# Mutating a minibinder against a Desulfobacterales phasin domain-containing protein

Target sequence: MMETGKMAKQMITFQKTLFENAFNAMSMVQDQTEKMAGDFLAQLPWVNEEGKKAISNSTEFYKKARTDFKNAVDDGFAKMEELFIQK

Starting binder: SERLRELMSELLSLQGKLRRLMFAFLENGGRNPEEVIRALEEVQRERFRVFREFVEEIERESE

A model of the two together, with the target as the first chain:
Amino acid sequence: MMETGKMAKQMITFQKTLFENAFNAMSMVQDQTEKMAGDFLAQLPWVNEEGKKAISNSTEFYKKARTDFKNAVDDGFAKMEELFIQK
Amino acid sequence: SERLRELMSELLSLQGKLRRLMFAFLENGGRNPEEVIRALEEVQRERFRVFREFVEEIERESE
Repeated sequence: MMETGKMAKQMITFQKTLFENAFNAMSMVQDQTEKMAGDFLAQLPWVNEEGKKAISNSTEFYKKARTDFKNAVDDGFAKMEELFIQK
Repeated sequence: SERLRELMSELLSLQGKLRRLMFAFLENGGRNPEEVIRALEEVQRERFRVFREFVEEIERESE
């Protein structure tokens, strides 16, 4: 006897794993790229304290936006997964 | 059933839209994050609605 809820749960879990793997891989590449670019720019003679602060603030803004994006996706998967707990 | 296939197809389409939104956001360096988050929230609401209907339809057909 096939459990209908088990099939739907497995589908969502698989989709969640695929998304997480793709998101994490892209995030790692972005983090490496940002680190190399940031280190290079921060070493330029004309980059002062305000320049360093602006670079850091821009990096923090982007990382927060990326985290907010992931959290919104995680919330969506969590809501779907809760349908099986409440059944 | 025809209804289940339609809902599954819709779910797969919405998952693809989510993936494309992620790549577009990351490739553009996070420009316009408020706009992208709003678009994401709309996609997530649609995904939840369709998924709930999918589960409910499976339960109806199992009676």

Every structure and outcome here was predicted by a model, and none was measured.

## Candidate 1: F25I+F51Y

The starting binder was the first template, the design to beat. Its Phe25 touched target Ala65 and Phe69, and its Phe51 touched target Ala8, Met11, Ile12, Met80 and Phe84. The model suggested that F25I+F51Y left affinity lower than before, so the template stood. The binder could not be placed reliably, leaving no contacts to explain why.

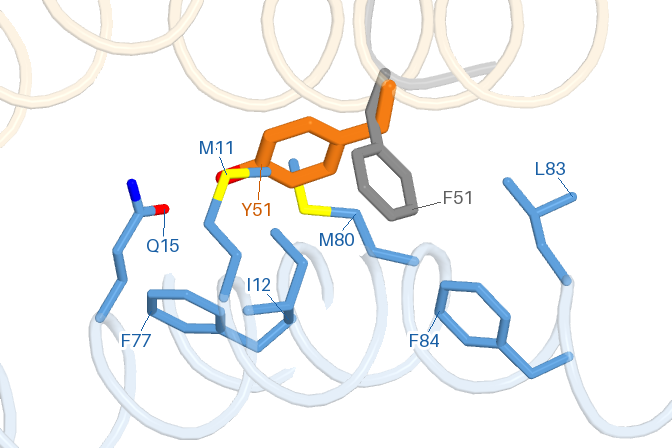
F51Y laid onto the earlier pose near target Met11, Ile12 and Met80, with the old side chain gray, the new one orange and target residues blue. These views use one predicted model apiece and draw its polar contacts as dashes; the discussion ignores those that don't recur across predictions.

## Candidate 2: L26M+F51M

Binder Leu26, in helix 1, lay against target Met26 and Arg66, while binder Phe51, in helix 2, occupied the nonpolar patch around target Met11. In silico, L26M+F51M raised affinity greatly, and this became the template.

The pose shifted. Binder Met26 met target Met26, Val29 and Gln30, and binder Met51 met target Met11, Ile12, Gln15, Phe77 and Met80. Flexible methionines may have let the helices settle better, though neither mutation was tested alone.

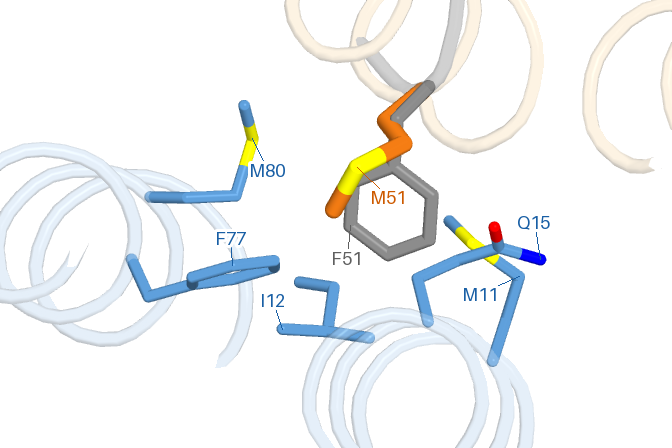
F51M, with the old binder laid onto the new pose, near target Met11, Gln15 and Phe77.

## Candidate 3: G30M+P33L

Gly30 in the binder's loop grazed target Gln30 and Tyr62, and binder Pro33 rested on target Phe61 and Tyr62. Computationally, the binder carrying G30M+P33L bound very unfavorably compared with the template.

Both new side chains touched target Phe61 and Tyr62, but binder Glu34 and Ile37 lost contacts. Glycine and proline may have shaped the turn into helix 2.

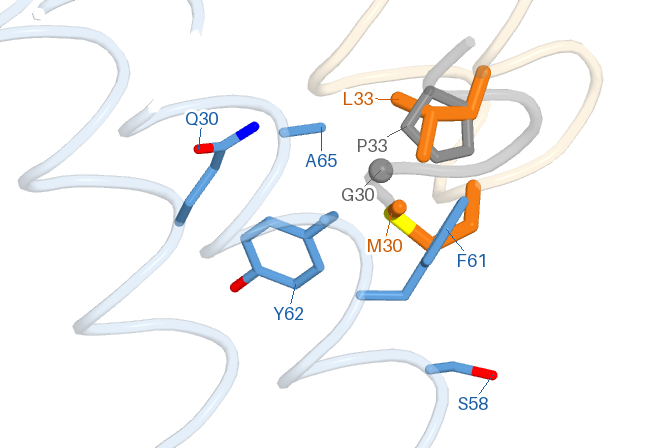
G30M+P33L near target Ser58, Phe61 and Tyr62.

## Candidate 4: M26Y+R47H+V55L

Binder Met26 touched target Met26, Val29 and Gln30, binder Arg47 hydrogen-bonded to target Gln15, and binder Val55 touched target Ala8 and Phe84. The binder bearing M26Y+R47H+V55L was predicted to engage the target far less tightly than the template did.

The tyrosine hydrogen-bonded to target Thr33, and the leucine added nonpolar contacts. The histidine still bonded to target Gln15 but no longer to its backbone, perhaps a costly loss of reach.

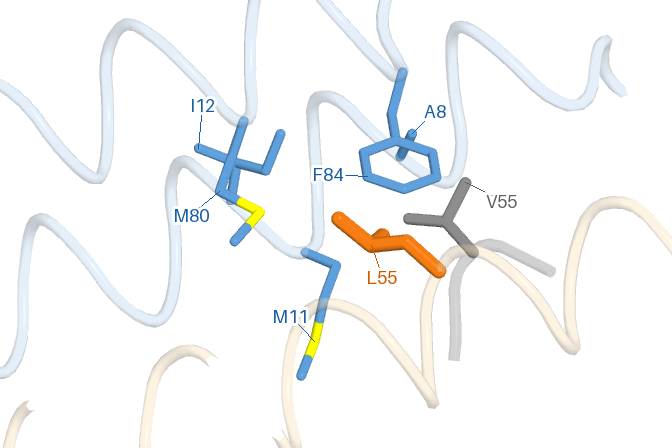
V55L near target Ala8, Met11, Ile12 and Phe84.

## Candidate 5: Q15N+P33M+R47Q

Binder Gln15 hydrogen-bonded to the backbone of target Leu18, binder Pro33 touched target Phe61 and Tyr62, and binder Arg47 held target Gln15. Variant Q15N+P33M+R47Q was annotated by the model as strongly affinity-lowering.

The methionine kept proline's partners. The asparagine bonded instead to target Gln15, which binder Gln47 hardly reached. Shortening the two polar side chains was a plausible cause.

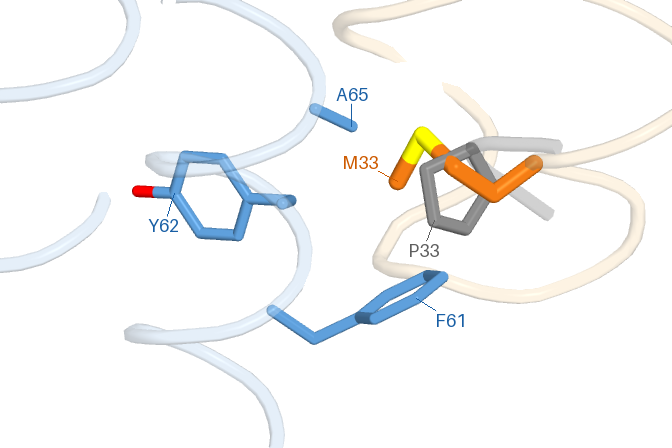
P33M near target Phe61, Tyr62 and Ala65.

## Candidate 6: Q15N+R47Q

Here binder Pro33 stayed, and only Gln15 and Arg47, the partners of target Leu18 and Gln15, changed. The model suggested that Q15N+R47Q left affinity far lower than before.

Binder Asn15 again bonded to target Gln15, while binder Gln47 only brushed it. The pair was thus harmful without P33M, possibly through the loss of arginine's hydrogen bonds.

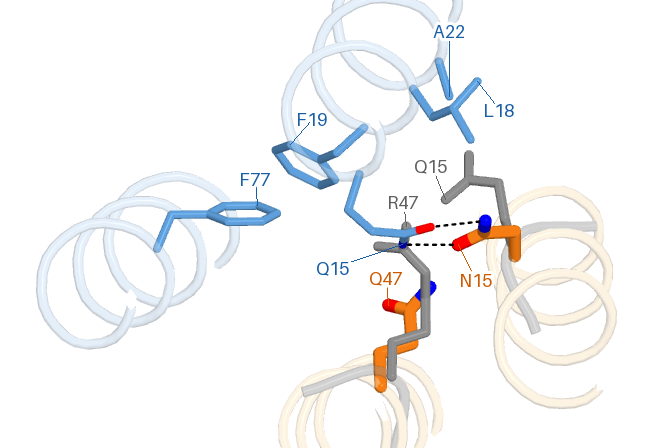
Q15N+R47Q near target Gln15, Leu18 and Phe19.

## Candidate 7: F25L+R52Y

Binder Phe25 lay against target Met26 and Tyr62, and binder Arg52 against target Phe84. In silico, F25L+R52Y lowered affinity sharply.

The tyrosine kept target Phe84, but the leucine lost both of the ring's partners and merely skimmed target Gln30. It was probably too small to span that gap.

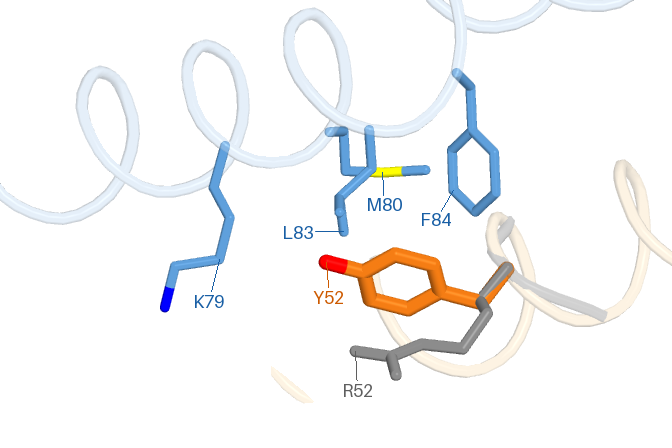
R52Y near target Leu83 and Phe84.

## Candidate 8: L40V+F54W+I58L

Along binder helix 2, Leu40 touched target Phe69, Phe54 touched target Met11, and Ile58 touched target Thr4 and Met7. Computationally, the binder carrying L40V+F54W+I58L bound favorably compared with the template, and replaced it.

In a shifted pose, the valine met target Phe69, Ala72 and Val73, the tryptophan covered target Met7 and Met11, and the leucine kept isoleucine's partners. Binder Met8 and Leu11 also gained target Met11. A smaller residue at 40 and a broader ring at 54 may together have improved the fit.

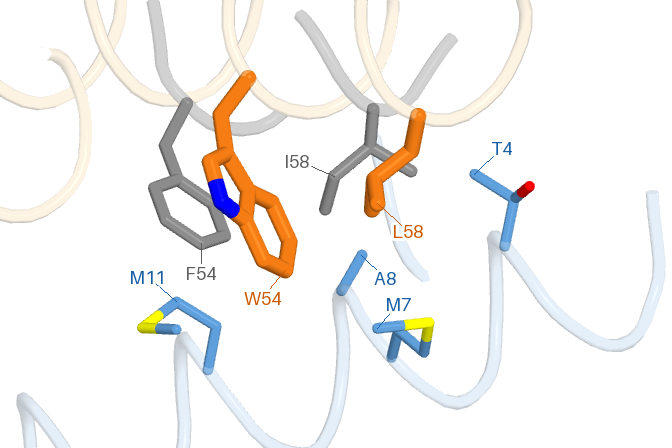
F54W+I58L near target Thr4, Met7 and Met11.

## Candidate 9: V40T+R52K

Binder Val40 sat among target Phe69, Ala72 and Val73, and binder Arg52 leaned on target Phe84. The binder bearing V40T+R52K was expected to engage the target far less tightly than the template did.

Both replacements kept those partners, although binder Leu21 and Met22 each lost an aromatic neighbor. Threonine resembles valine in shape, so the penalty may have come from placing a hydroxyl in nonpolar surroundings.

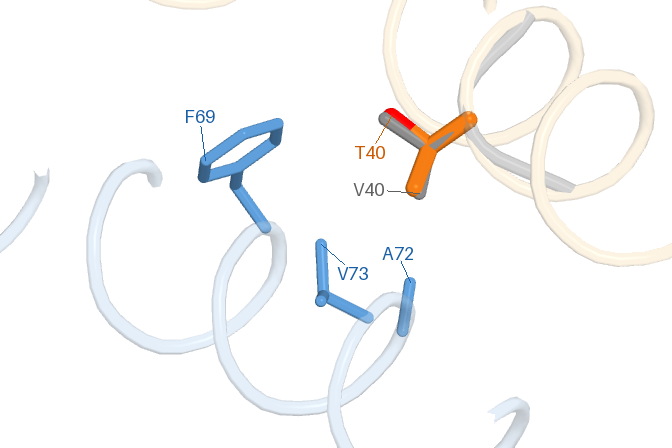
V40T near target Phe69, Ala72 and Val73.

## Candidate 10: Q15N+F23I

Binder Gln15 now rested on target Leu18, and binder Phe23 on target Met26. Variant Q15N+F23I was predicted to be affinity-lowering.

The asparagine traded its contact for a hydrogen bond to the backbone of target Gln15, and the isoleucine scarcely reached target Met26. The new bond apparently did not repay the lost packing.

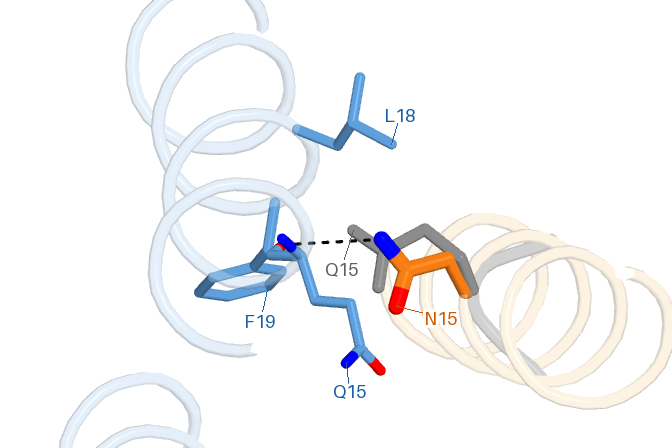
Q15N near target Gln15, Leu18 and Phe19.

## Candidate 11: I37V+R47Q+F48R

Binder Ile37 touched target Asp68 and Ala72. Binder Arg47 bonded to target Gln15 and lay along Phe77 and Met80, while binder Phe48 covered target Met80, Leu83 and Phe84. The model suggested that I37V+R47Q+F48R left affinity lower than before.

The shorter valine and glutamine largely lost contact. The new arginine left target Phe84 and sat beside target Lys79, where the two positive charges probably repelled each other.

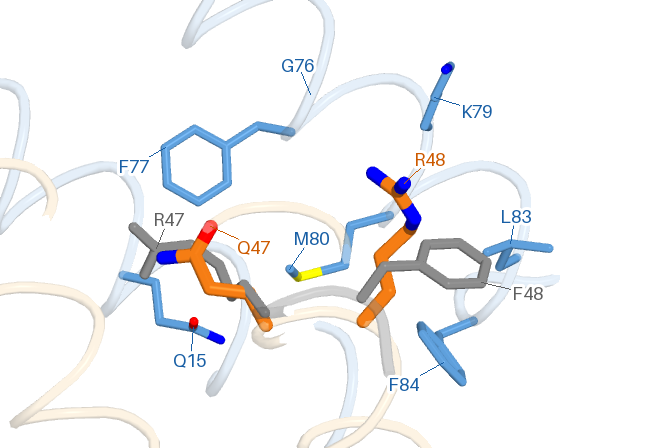
R47Q+F48R near target Gln15, Lys79 and Met80.

## Candidate 12: M26L+F48Y+M51I

Binder Met26 touched target Phe23, Met26, Gln30 and Arg66, its backbone bonding to that Gln30. Binder Phe48 covered target Met80, Leu83 and Phe84, and binder Met51 touched target Met11, Ile12 and Phe84. In silico, M26L+F48Y+M51I lowered affinity.

The tyrosine kept its partners, the isoleucine exchanged target Ile12 for Ala8, and the leucine gained target Ala65 but lost Phe23 and Gln30. Branched side chains may have fitted less well than methionine.

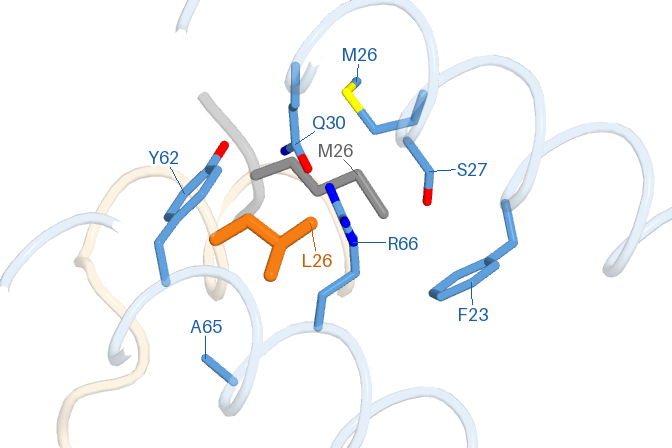
M26L near target Phe23, Met26, Gln30 and Arg66.

## Candidate 13: Q44P+R47W

Binder Gln44 touched target Val73 and Gly76, bonding to the valine's backbone, and binder Arg47 bridged target Gln15, Phe77 and Met80. Computationally, the binder carrying Q44P+R47W bound much less favorably than the template.

The pose moved. The tryptophan still bonded to target Gln15, but the proline only grazed target Phe69. Proline cannot donate a hydrogen bond and may also have distorted helix 2.

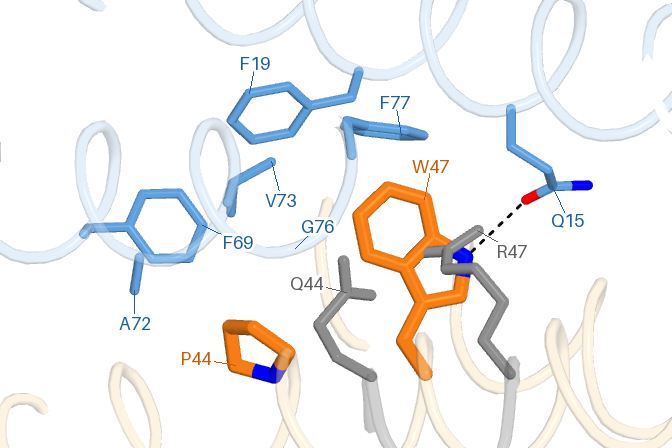
Q44P+R47W near target Gln15, Val73 and Phe77.

## Candidate 14: F25V+M26Q

Binder Phe25 lay on target Ala65 and Phe69, and binder Met26 on target Phe23, Met26, Gln30 and Arg66. As modelled, the binder bearing F25V+M26Q engaged the target less tightly than the template did.

The binder shifted, leaving the valine on target Tyr62 and the glutamine on only target Met26 and Gln30. This end of helix 1 seemed to need more nonpolar bulk.

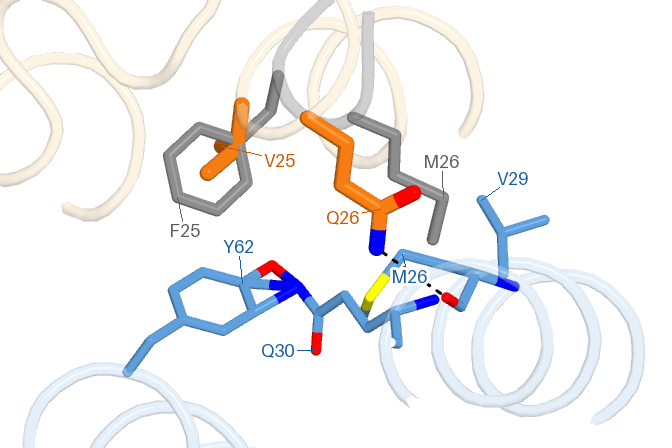
F25V+M26Q, with the old binder laid onto the new pose, near target Met26, Gln30 and Tyr62.

## Candidate 15: M22G+R47T

Binder Met22 nestled among target Phe19, Ala22, Phe23, Met26 and Phe69, while binder Arg47 spanned target Gln15, Phe77 and Met80. Variant M22G+R47T was computed to be affinity-lowering.

The glycine made almost no contact, and the threonine kept only target Met80. An emptied hydrophobic pocket and a missing hydrogen bond could each have contributed.

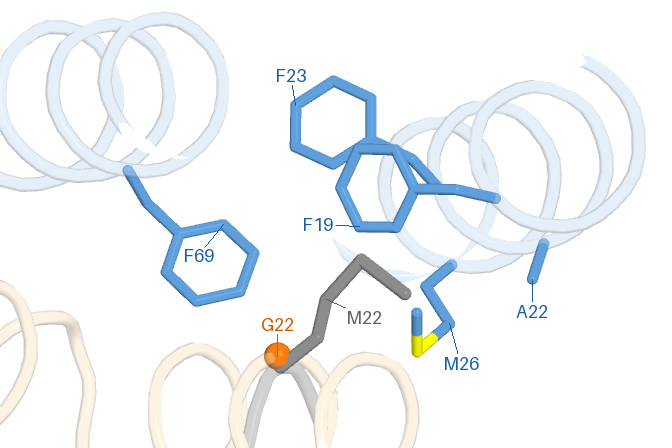
M22G near target Phe19, Phe23 and Phe69.

## Candidate 16: F25L+L58T+E59T

Binder Phe25 touched target Ala65 and Phe69, binder Leu58 touched target Thr4 and Met7, and binder Glu59 touched that same Thr4. The model suggested that F25L+L58T+E59T reduced affinity.

Neither threonine held target Thr4 firmly. The leucine kept the ring's partners, but neighboring binder Met26 lost packing and its hydrogen bond. Both ends of the interface may have loosened.

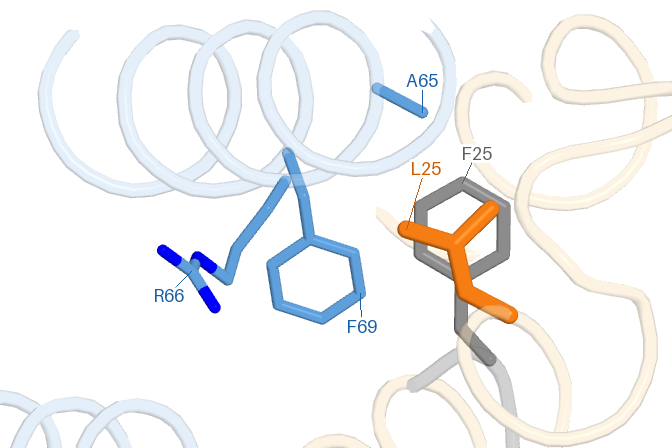
F25L near target Ala65, Arg66 and Phe69.

## Candidate 17: M8Q+R47Q

Binder Met8 touched target Met11, and binder Arg47 contacted target Gln15, Phe77 and Met80. In silico, M8Q+R47Q lowered affinity.

Binder Gln8 stayed on target Met11, though as a more polar partner, while binder Gln47 lost the hydrogen bond and most packing. Glutamine again seemed too short at 47, although that mutation was never isolated.

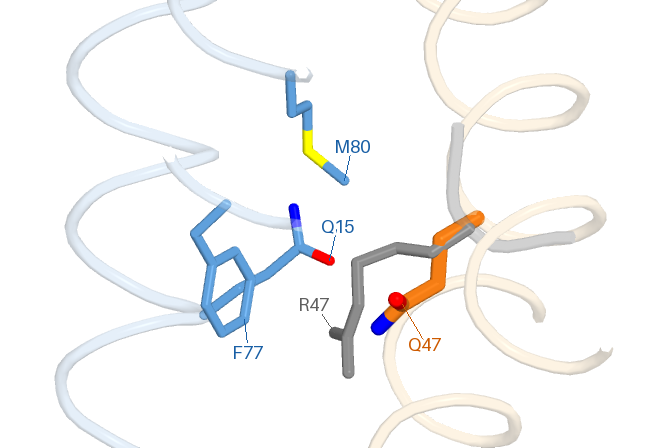
R47Q near target Gln15, Phe77 and Met80.

## Candidate 18: R19F+Q44M

Binder Arg19 only brushed target Met26, while binder Gln44 touched target Gly76 and bonded to the backbone of target Val73. Computationally, the binder carrying R19F+Q44M bound very unfavorably compared with the template.

The phenylalanine reached target Ala22, and the methionine lay on target Gly76 and Phe77 without a hydrogen bond. Binder Leu18 and Met22 both lost target Phe19. The added nonpolar surface probably could not offset these losses.

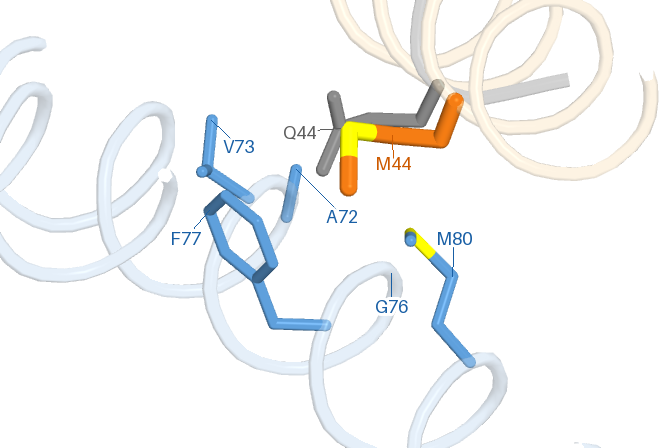
Q44M near target Val73, Gly76 and Phe77.

## The final design: L26M+L40V+F51M+F54W+I58L

The best design was candidate 8, which also carried the mutations of candidate 2. It was predicted to bind far better than the starting binder.

Final sequence: SERLRELMSELLSLQGKLRRLMFAFMENGGRNPEEVIRAVEEVQRERFRVMREWVEELERESE

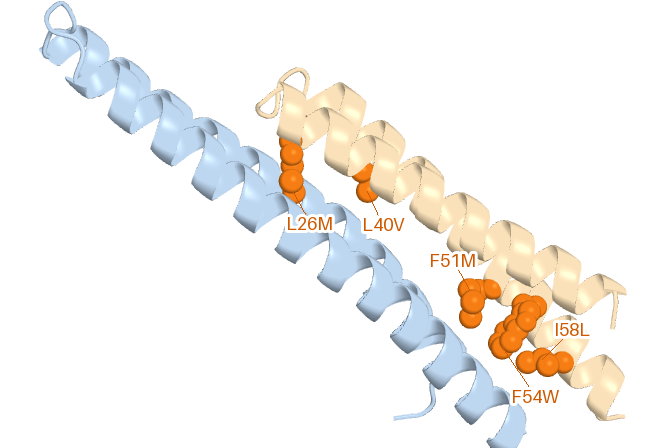
The final complex, with the target pale blue, the binder pale orange and side chains that differ from the start as orange spheres.

## What this target wants from a binder

The predictions favored a mostly nonpolar face across both binder helices, although mutations always came in groups, so single-position preferences remain inferences. On helix 1, Leu18, Met22, an aromatic Phe25 and a flexible Met26 covered the region around target Phe19, Phe23 and Phe69. On helix 2, a small nonpolar Val40 fitted against target Ala72 and Val73, binder Phe48 and Met51 shared target Phe84, and binder Trp54 and Leu58 covered target Met7 and its neighbors.

The favored design also kept two long hydrogen-bond donors, Gln44 for the backbone of target Val73 and Arg47 for target Gln15. The predictions went against candidates that replaced these donors, shortened binder Gln15, Met22 or Phe25, made position 40 polar, put positive charge beside target Lys79, or replaced the glycine and proline at the binder's turn.